# Shaping a minibinder against an NHL repeat protein

The target was an NHL repeat containing protein-like protein from Adineta steineri, possibly a single domain of it.

Target sequence: MNVSSSCSDLFVDINNTLYCSIPQHQVLKRSLNDSVIASNRVAAGTGKGGSASNQLGGPRGIFVNVNLDLYVADFFNHRVQLFQSGESKGITVAGSESLNPTITLRLPTGIILDAEKYLFIVDQGKSRIVSSGLNGFRCLVGCYGKGSQSNQLNNPSSLSFDRYGNMFVTDQYNDRIQKFLLMKDSFGKLKKS

Starting 63-residue minibinder: MKIDDDRLEIVSGGKVALILERVGKDRYKITFPKQGISAEKSKSAAEAIVKKAMELYEKEERR

Co-folded model of the target and the binder:
């Protein structure tokens, strides 16, 4: 591989394909299998920065579901794009250009889907976590401004789930990791553990 | 899988397939040398990736 070594994010899918988002406006992919000798392939983005459906602007967080559909936090375009397997054009699933938007995003970074297919987004520019729900996207954490209190975040950079479904948020400018227990009730509330 | 050391290597086919290095409080650098790719991840995200890589390379060693 001839590429510079650093990805903005990486992800390994169920087929052991490694995905790497790069500042050059693409998501690249390559097999982890020792028996495959191949250069990087393009999973998303033309390499020219922009906001067209086949373009990306400084992609950050990525997630690949079991159907090999690729979700991309399209950082400079303030949106999350979905590239279905085999498609070069993305569908805006979050942000002002999505169908029936309920929130706007600002410089989204981390993204993940839970086991029930709800999408969680680190809305870094607004120092909050948002998620999809029955009536569109809503704020879960950090909903009243950035800060260092236990219910606040400051420039969060990423999130992940462990095998028990707990959500961990890198609360970057507070120099801490916050753990949230995902508790579902009739309103889909998330509780800090 | 827990990451307690400052550095972990996974070997497959006689070559280093994954390197994990602690680079900060909750910052870990994961490198895939054969692919020439690296990224920084939180501890929990790094653990998930390392677990997948170990499962892959254990299956390949059985062949």
């Amino acid at each position: 591989m001839n590429v510079s070594s650093s990805c903005s994010d990486l992800f390994v899918d169920i087929n052991n394909t490694l995905y790497c988002s790069i500042p050059q406006h693409q998501v690249l992919k390559r097999s982890l299998n020792d028996s495959v000798i191949a250069s990087n392939r393009v999973a998303a983005g033309t390499g020219k920065g922009g906001s067209a459906s086949n373009q990306l602007g400084g992609p950050r967080g990525i997630f690949v579901n079991v159907n090999l559909d690729l979700y991309v936090a399209d950082f400079f375009n303030h949106r999350v794009q979905l590239f279905q397997s085999g498609e070069s054009k993305g569908i805006t699933v979050a942000g002002s250009e999505s169908l029936n938007p309920t929130i706007t995003l600002r410089l989204p970074t981390g993204i993940i889907l839970d086991a029930e297919k709800y999408l969680f987004i680190v809305d870094q520019g607004k120092s909050r976590i948002v998620s999809s729900g029955l009536n569109g996207f809503r704020c879960l954490v950090g909903c009243y401004g950035k800060g260092s209190q236990s219910n606040q975040l400051n420039n969060p950079s990423s999130l992940s789930f462990d095998r028990y479904g707990n959500m961990f948020v890198t609360d970057q400018y507070n120099d801490r990791i916050q753990k949230f227990l995902l508790m579902k009730d009739s309103f889909g509330k998330l509780k800090k553990s | 899988m827990k990451i307690d050391d400052d550095r972990l290597e996974i070997v497959s086919g006689g070559k280093v397939a994954l390197i994990l290095e602690r680079v900060g409080k909750d910052r870990y650098k994961i490198t895939f040398p054969k692919q020439g790719i690296s990224a920084e991840k939180s501890k929990s995200a790094a653990e998930a990736i390392v677990k997948k890589a170990m499962e892959l390379y254990e299956k390949e060693e059985r062949r």

The site combined a stretch of exposed backbone with a hydrophobic patch. Binder S38, in strand 4, formed backbone hydrogen bonds with target S5 and C7. Binder F32, I37, A39 and I49 covered target C7, L10, L18, C20 and L32, while binder K34 and K41 formed salt bridges with target D34 and D9, respectively.

All structures and binding outcomes here were computed rather than measured. Below, residues belong to the binder unless marked as the target's.

## 1. K34I/K41L

According to the prediction, K34I/K41L made the binder far better at holding the target. Both salt bridges gave way to hydrophobic contacts: loop residue I34 met target V36, and L41 in strand 4 met target L10. I49 also gained target F11 and V12, while S12 lost its hydrogen bond to target D34. Nonpolar burial probably outweighed the lost charge pairs, though neither change could be credited alone. This mutant became the working design.

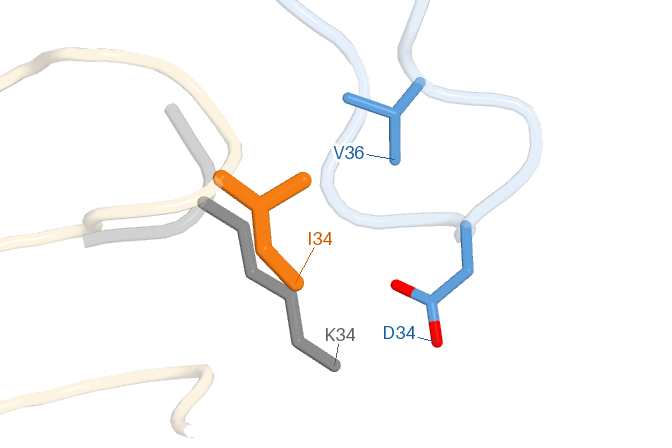
K34I near target D34 and V36, with the old side chain gray, the new one orange and target residues blue. Here and below, any dashes link polar atoms that lie close in one sampled model; only those that persist from model to model count as bonds in the text.

## 2. S12R

Predicted engagement of the target stayed about the same with S12R. Neither serine nor arginine at this strand 1 position kept a steady target contact. I37 lost target R30 and I49 lost target F11, without evident cost. The working design kept S12.

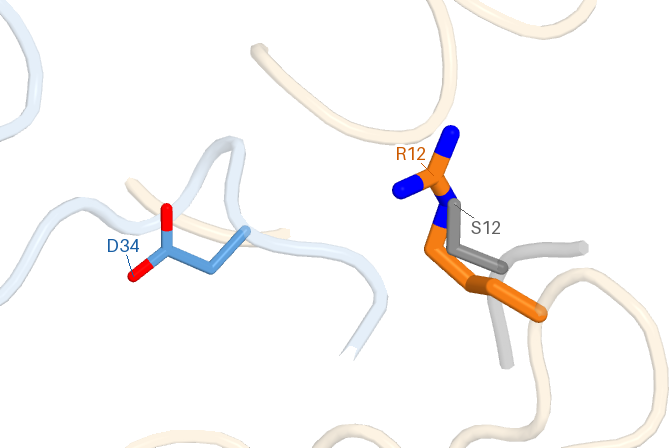
S12R, shown with target D34.

## 3. E60Y

The E60Y mutant's modelled binding underperformed the working design. Neither side chain at this helix position touched the target consistently, so the contacts did not explain the decline. E60 was retained.

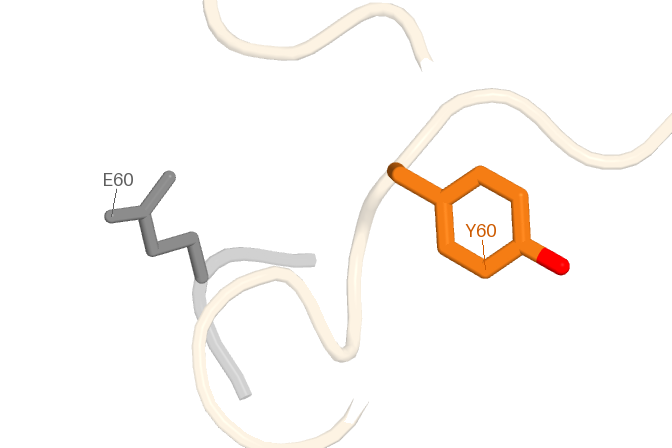
E60Y, with the old binder laid onto the new pose and no target residue close enough to draw.

## 4. P33Y/L41Y

P33Y/L41Y was predicted to make the binder far worse at holding the target. Loop residue P33 had made no lasting contact and L41 had rested on target L10; the mutant could not be placed reliably. Tyrosine may have crowded position 41, or losing proline may have loosened the loop. Neither change was kept.

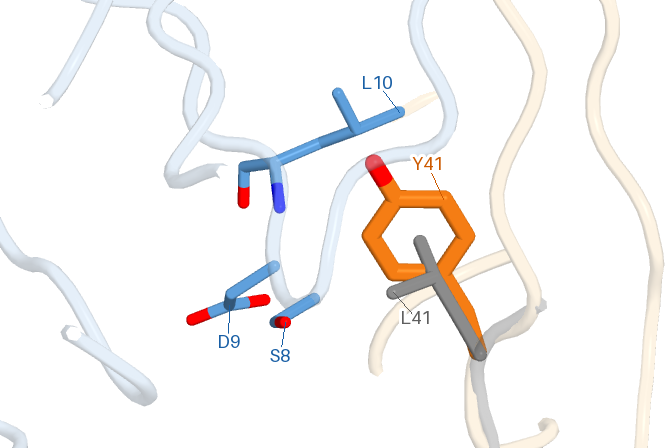
L41Y laid onto the earlier pose, beside target S8, D9 and L10.

## 5. L56S

Computed engagement of the target intensified with L56S. The helix leucine had lain against target N16 and L32. Serine gave up the latter contact but hydrogen-bonded to target N16 and N33, suggesting that a small hydroxyl suited this amide-rich edge. L56S joined the working design.

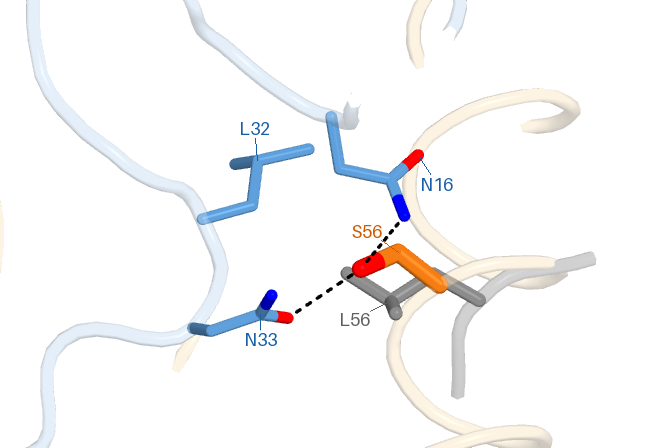
L56S with target N16, L32 and N33.

## 6. A39E

The A39E mutant's predicted binding fell far below the working design's. The alanine methyl in strand 4 had nestled against target C7 and L10, and with glutamate no dependable arrangement emerged. A long, charged side chain probably could not fit this tight, nonpolar spot. A39 stayed.

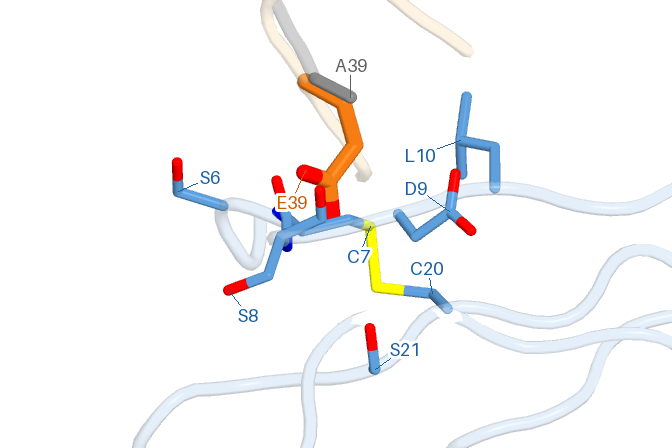
A39E laid onto the earlier pose, among target residues including C7, D9, L10 and C20.

## 7. I37R

In the model, I37R left the binder far less able to hold the target. I37 in strand 4 had contacted target C7, L18 and C20, whereas the mutant's placement was uncertain. Burying arginine's charge among these hydrophobic residues was likely costly, and the change was dropped.

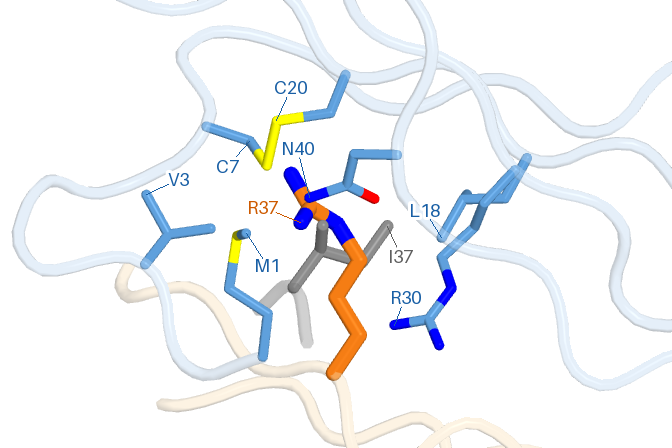
I37R among target residues including C7, L18, C20 and R30.

## 8. K15W/S38V

Expected engagement of the target waned sharply with K15W/S38V. In strand 2, tryptophan lost lysine's hydrogen bond to the backbone of target S35 and offered no replacement. V38 preserved the backbone pairing with target S5 and C7 and added contact with target S6. Either change could have been responsible, and both were discarded.

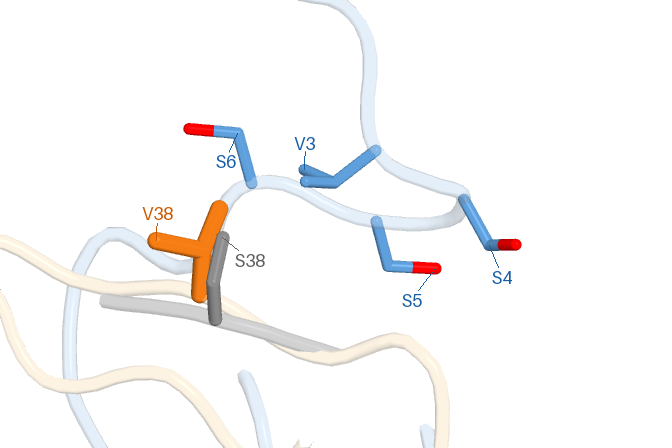
S38V alongside target V3, S4, S5 and S6.

## 9. F32Y

The F32Y mutant's computed binding greatly underperformed the working design. In strand 3, tyrosine kept phenylalanine's contacts with target L18 and L32 and added target L10. D26 and I30 gained contacts too, but Q35 lost its hydrogen bond to the backbone of target S31, I37 lost target C7, and I49 lost target F11. Accommodating a hydroxyl may have disturbed the hydrophobic cluster. F32 was retained.

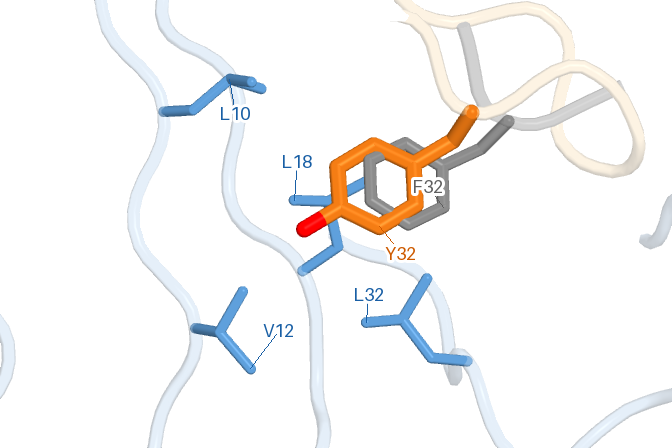
F32Y with target L10, V12, L18 and L32.

## 10. F32V

According to the prediction, F32V made the binder much worse at holding the target. The ring had spanned target L18 and L32, and with valine no trustworthy complex appeared. Valine was hydrophobic but probably too short to fill that space, and it was not adopted.

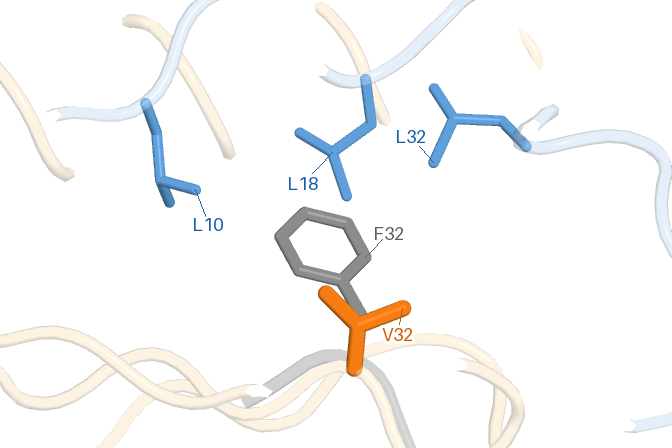
F32V laid onto the earlier pose, near target L10, L18 and L32.

## 11. F32P/A39G

Modelled engagement fell steeply with F32P/A39G. The changes removed both the ring facing target L18 and L32 and the methyl facing target C7 and L10, and the binder's position became unclear. Proline and glycine also tend to destabilize strands, so the fold may have suffered. Neither was carried forward.

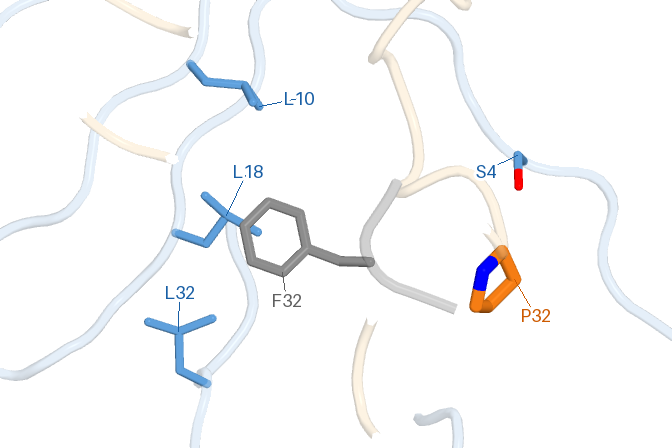
F32P laid onto the earlier pose, with target S4, L10, L18 and L32.

## 12. F32D

The F32D mutant's predicted binding trailed the working design by a wide margin. Phenylalanine's contacts with target L18 and L32 gave way to an unresolved interface. Aspartate would presumably have had to shed water beside leucines that could not compensate its charge. The change was rejected.

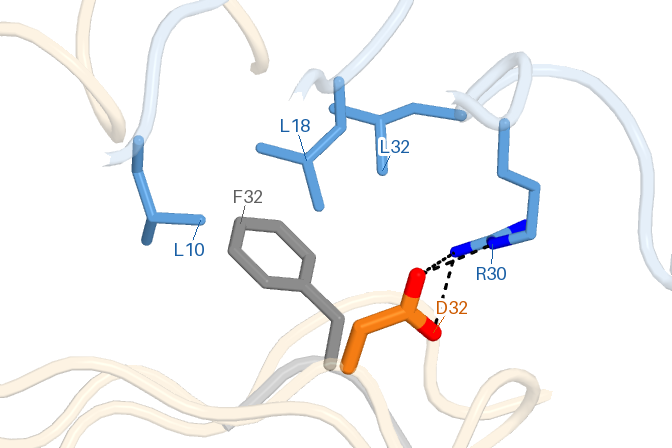
F32D with target L10, L18, R30 and L32.

## 13. G36Y

G36Y was predicted to make the binder better at holding the target. Glycine in strand 4 had offered only a backbone hydrogen bond to target S5. Tyrosine kept it, lay against target N2 and S4, and hydrogen-bonded to target N2. These additions apparently outweighed losing three links: K15 to target S35, I34 to target V36, and the S56 hydrogen bond to target N16. G36Y entered the working design.

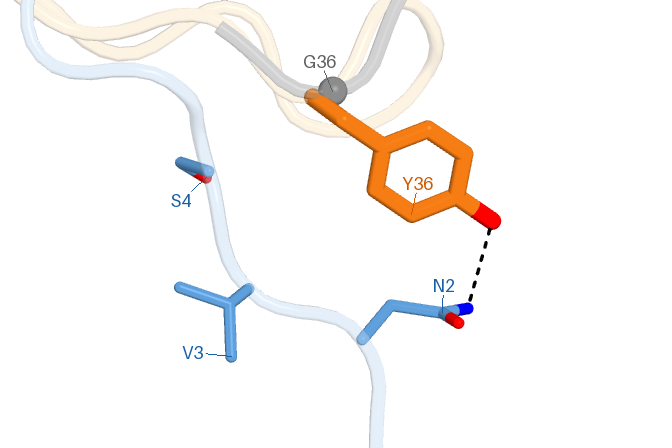
G36Y beside target N2, V3 and S4.

## 14. A39V

Computed engagement of the target waned greatly with A39V. Valine still touched target C7 and L10, but the binder shifted: Q35 gained a hydrogen bond to the backbone of target L32, while I37 lost target R30 and I49 lost target F11. As with glutamate, the space seemed too small for more than a methyl. A39 was kept.

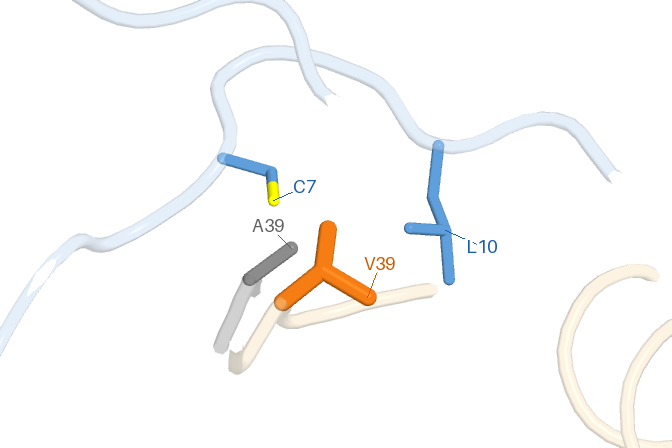
A39V with target C7 and L10.

## 15. Y36N/L41E

The Y36N/L41E mutant's modelled binding fell far short of the working design's. N36 lost target N2 but hydrogen-bonded to the backbone of target V3 and S4. Where L41 had only grazed target S8, D9 and L10, E41 bonded to the backbone of target L10 and brought its negative charge beside target D9. I37 and I49 lost hydrophobic contacts, despite gains at K15, D26 and I30. Repulsion and loss of the ring were both plausible causes; neither change was kept.

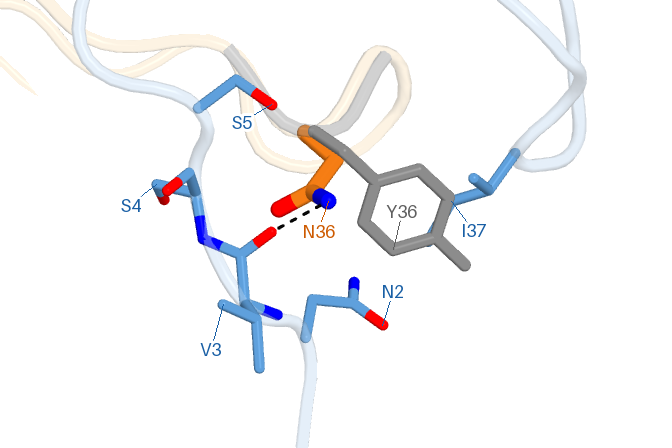
Y36N with target N2, V3, S4, S5 and I37.

## 16. F32L

By the prediction, F32L made the binder far worse at holding the target. Phenylalanine had sat against target L18 and L32, yet even this conservative replacement yielded no reliable binding geometry. The flat ring's shape therefore seemed to matter as well as its hydrophobicity. F32 remained.

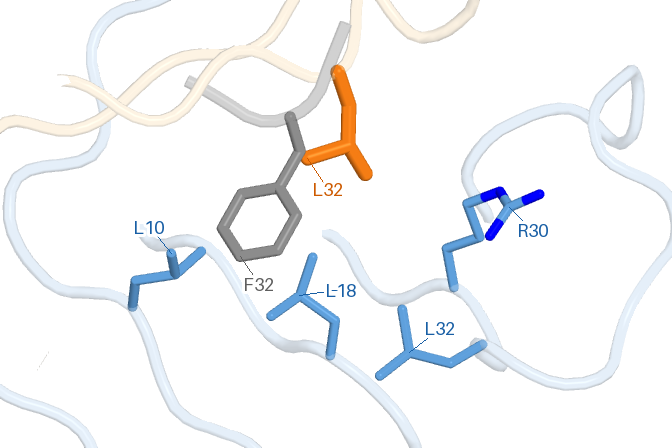
F32L with target L10, L18, R30 and L32.

## 17. K52L

Predicted engagement dropped sharply with K52L. The helix lysine had leaned on target V12, whereas leucine merely brushed target V12, N16 and L32. The binder moved, gaining contacts through K15 and I34, but I37 lost target L18 and R30, and Q35 lost its bond to target S31. Lysine's long, flexible chain may have fitted better than a branched one. The change was set aside.

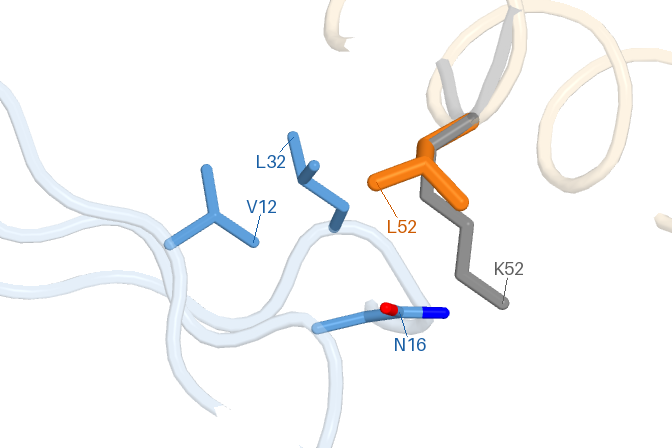
K52L near target V12, N16 and L32, with the old binder laid onto the new pose.

## The final design

The best design carried K34I/G36Y/K41L/L56S. It was predicted to bind far better than the start, with a confidently modelled interface.

Final sequence: MKIDDDRLEIVSGGKVALILERVGKDRYKITFPIQYISAELSKSAAEAIVKKAMESYEKEERR

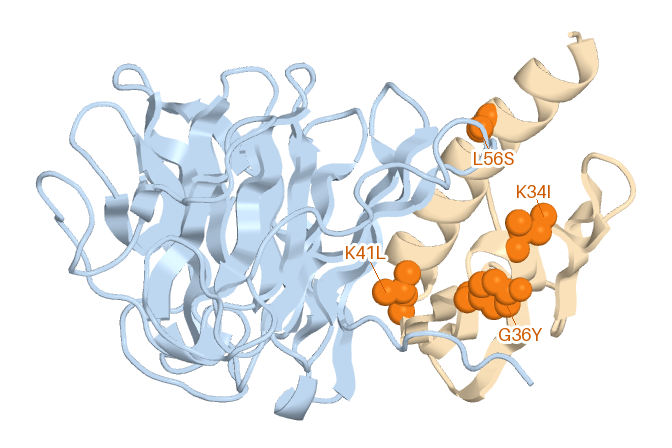
The final complex, with the target pale blue, the binder pale orange and side chains changed from the start as orange spheres.

## What this target wants

The predictions favored a binder strand paired through positions 36 and 38 with the backbone of target S5 and C7, beside a closely fitted hydrophobic core. That core called for phenylalanine at 32 against target L18 and L32, isoleucine at 37 against target C7, L18 and C20, and a small alanine at 39 against target C7 and L10. I49 covered target L10, F11 and V12, although it was never varied.

Around the core, the predictions favored tyrosine at 36 reaching target N2, lysine at 52 along target V12, and serine at 56 near target N16 and N33. They also preferred isoleucine at 34 and leucine at 41 to the two lysines, a benefit seen only as a pair.

The predictions argued against charge at 32, 37 or 39, extra bulk at 39, and even close substitutes for F32. Tyrosine at 60 and leucine at 52 were also disfavored. Glutamate or tyrosine at 41 and valine at 38 warranted caution, but each was tried only alongside another change.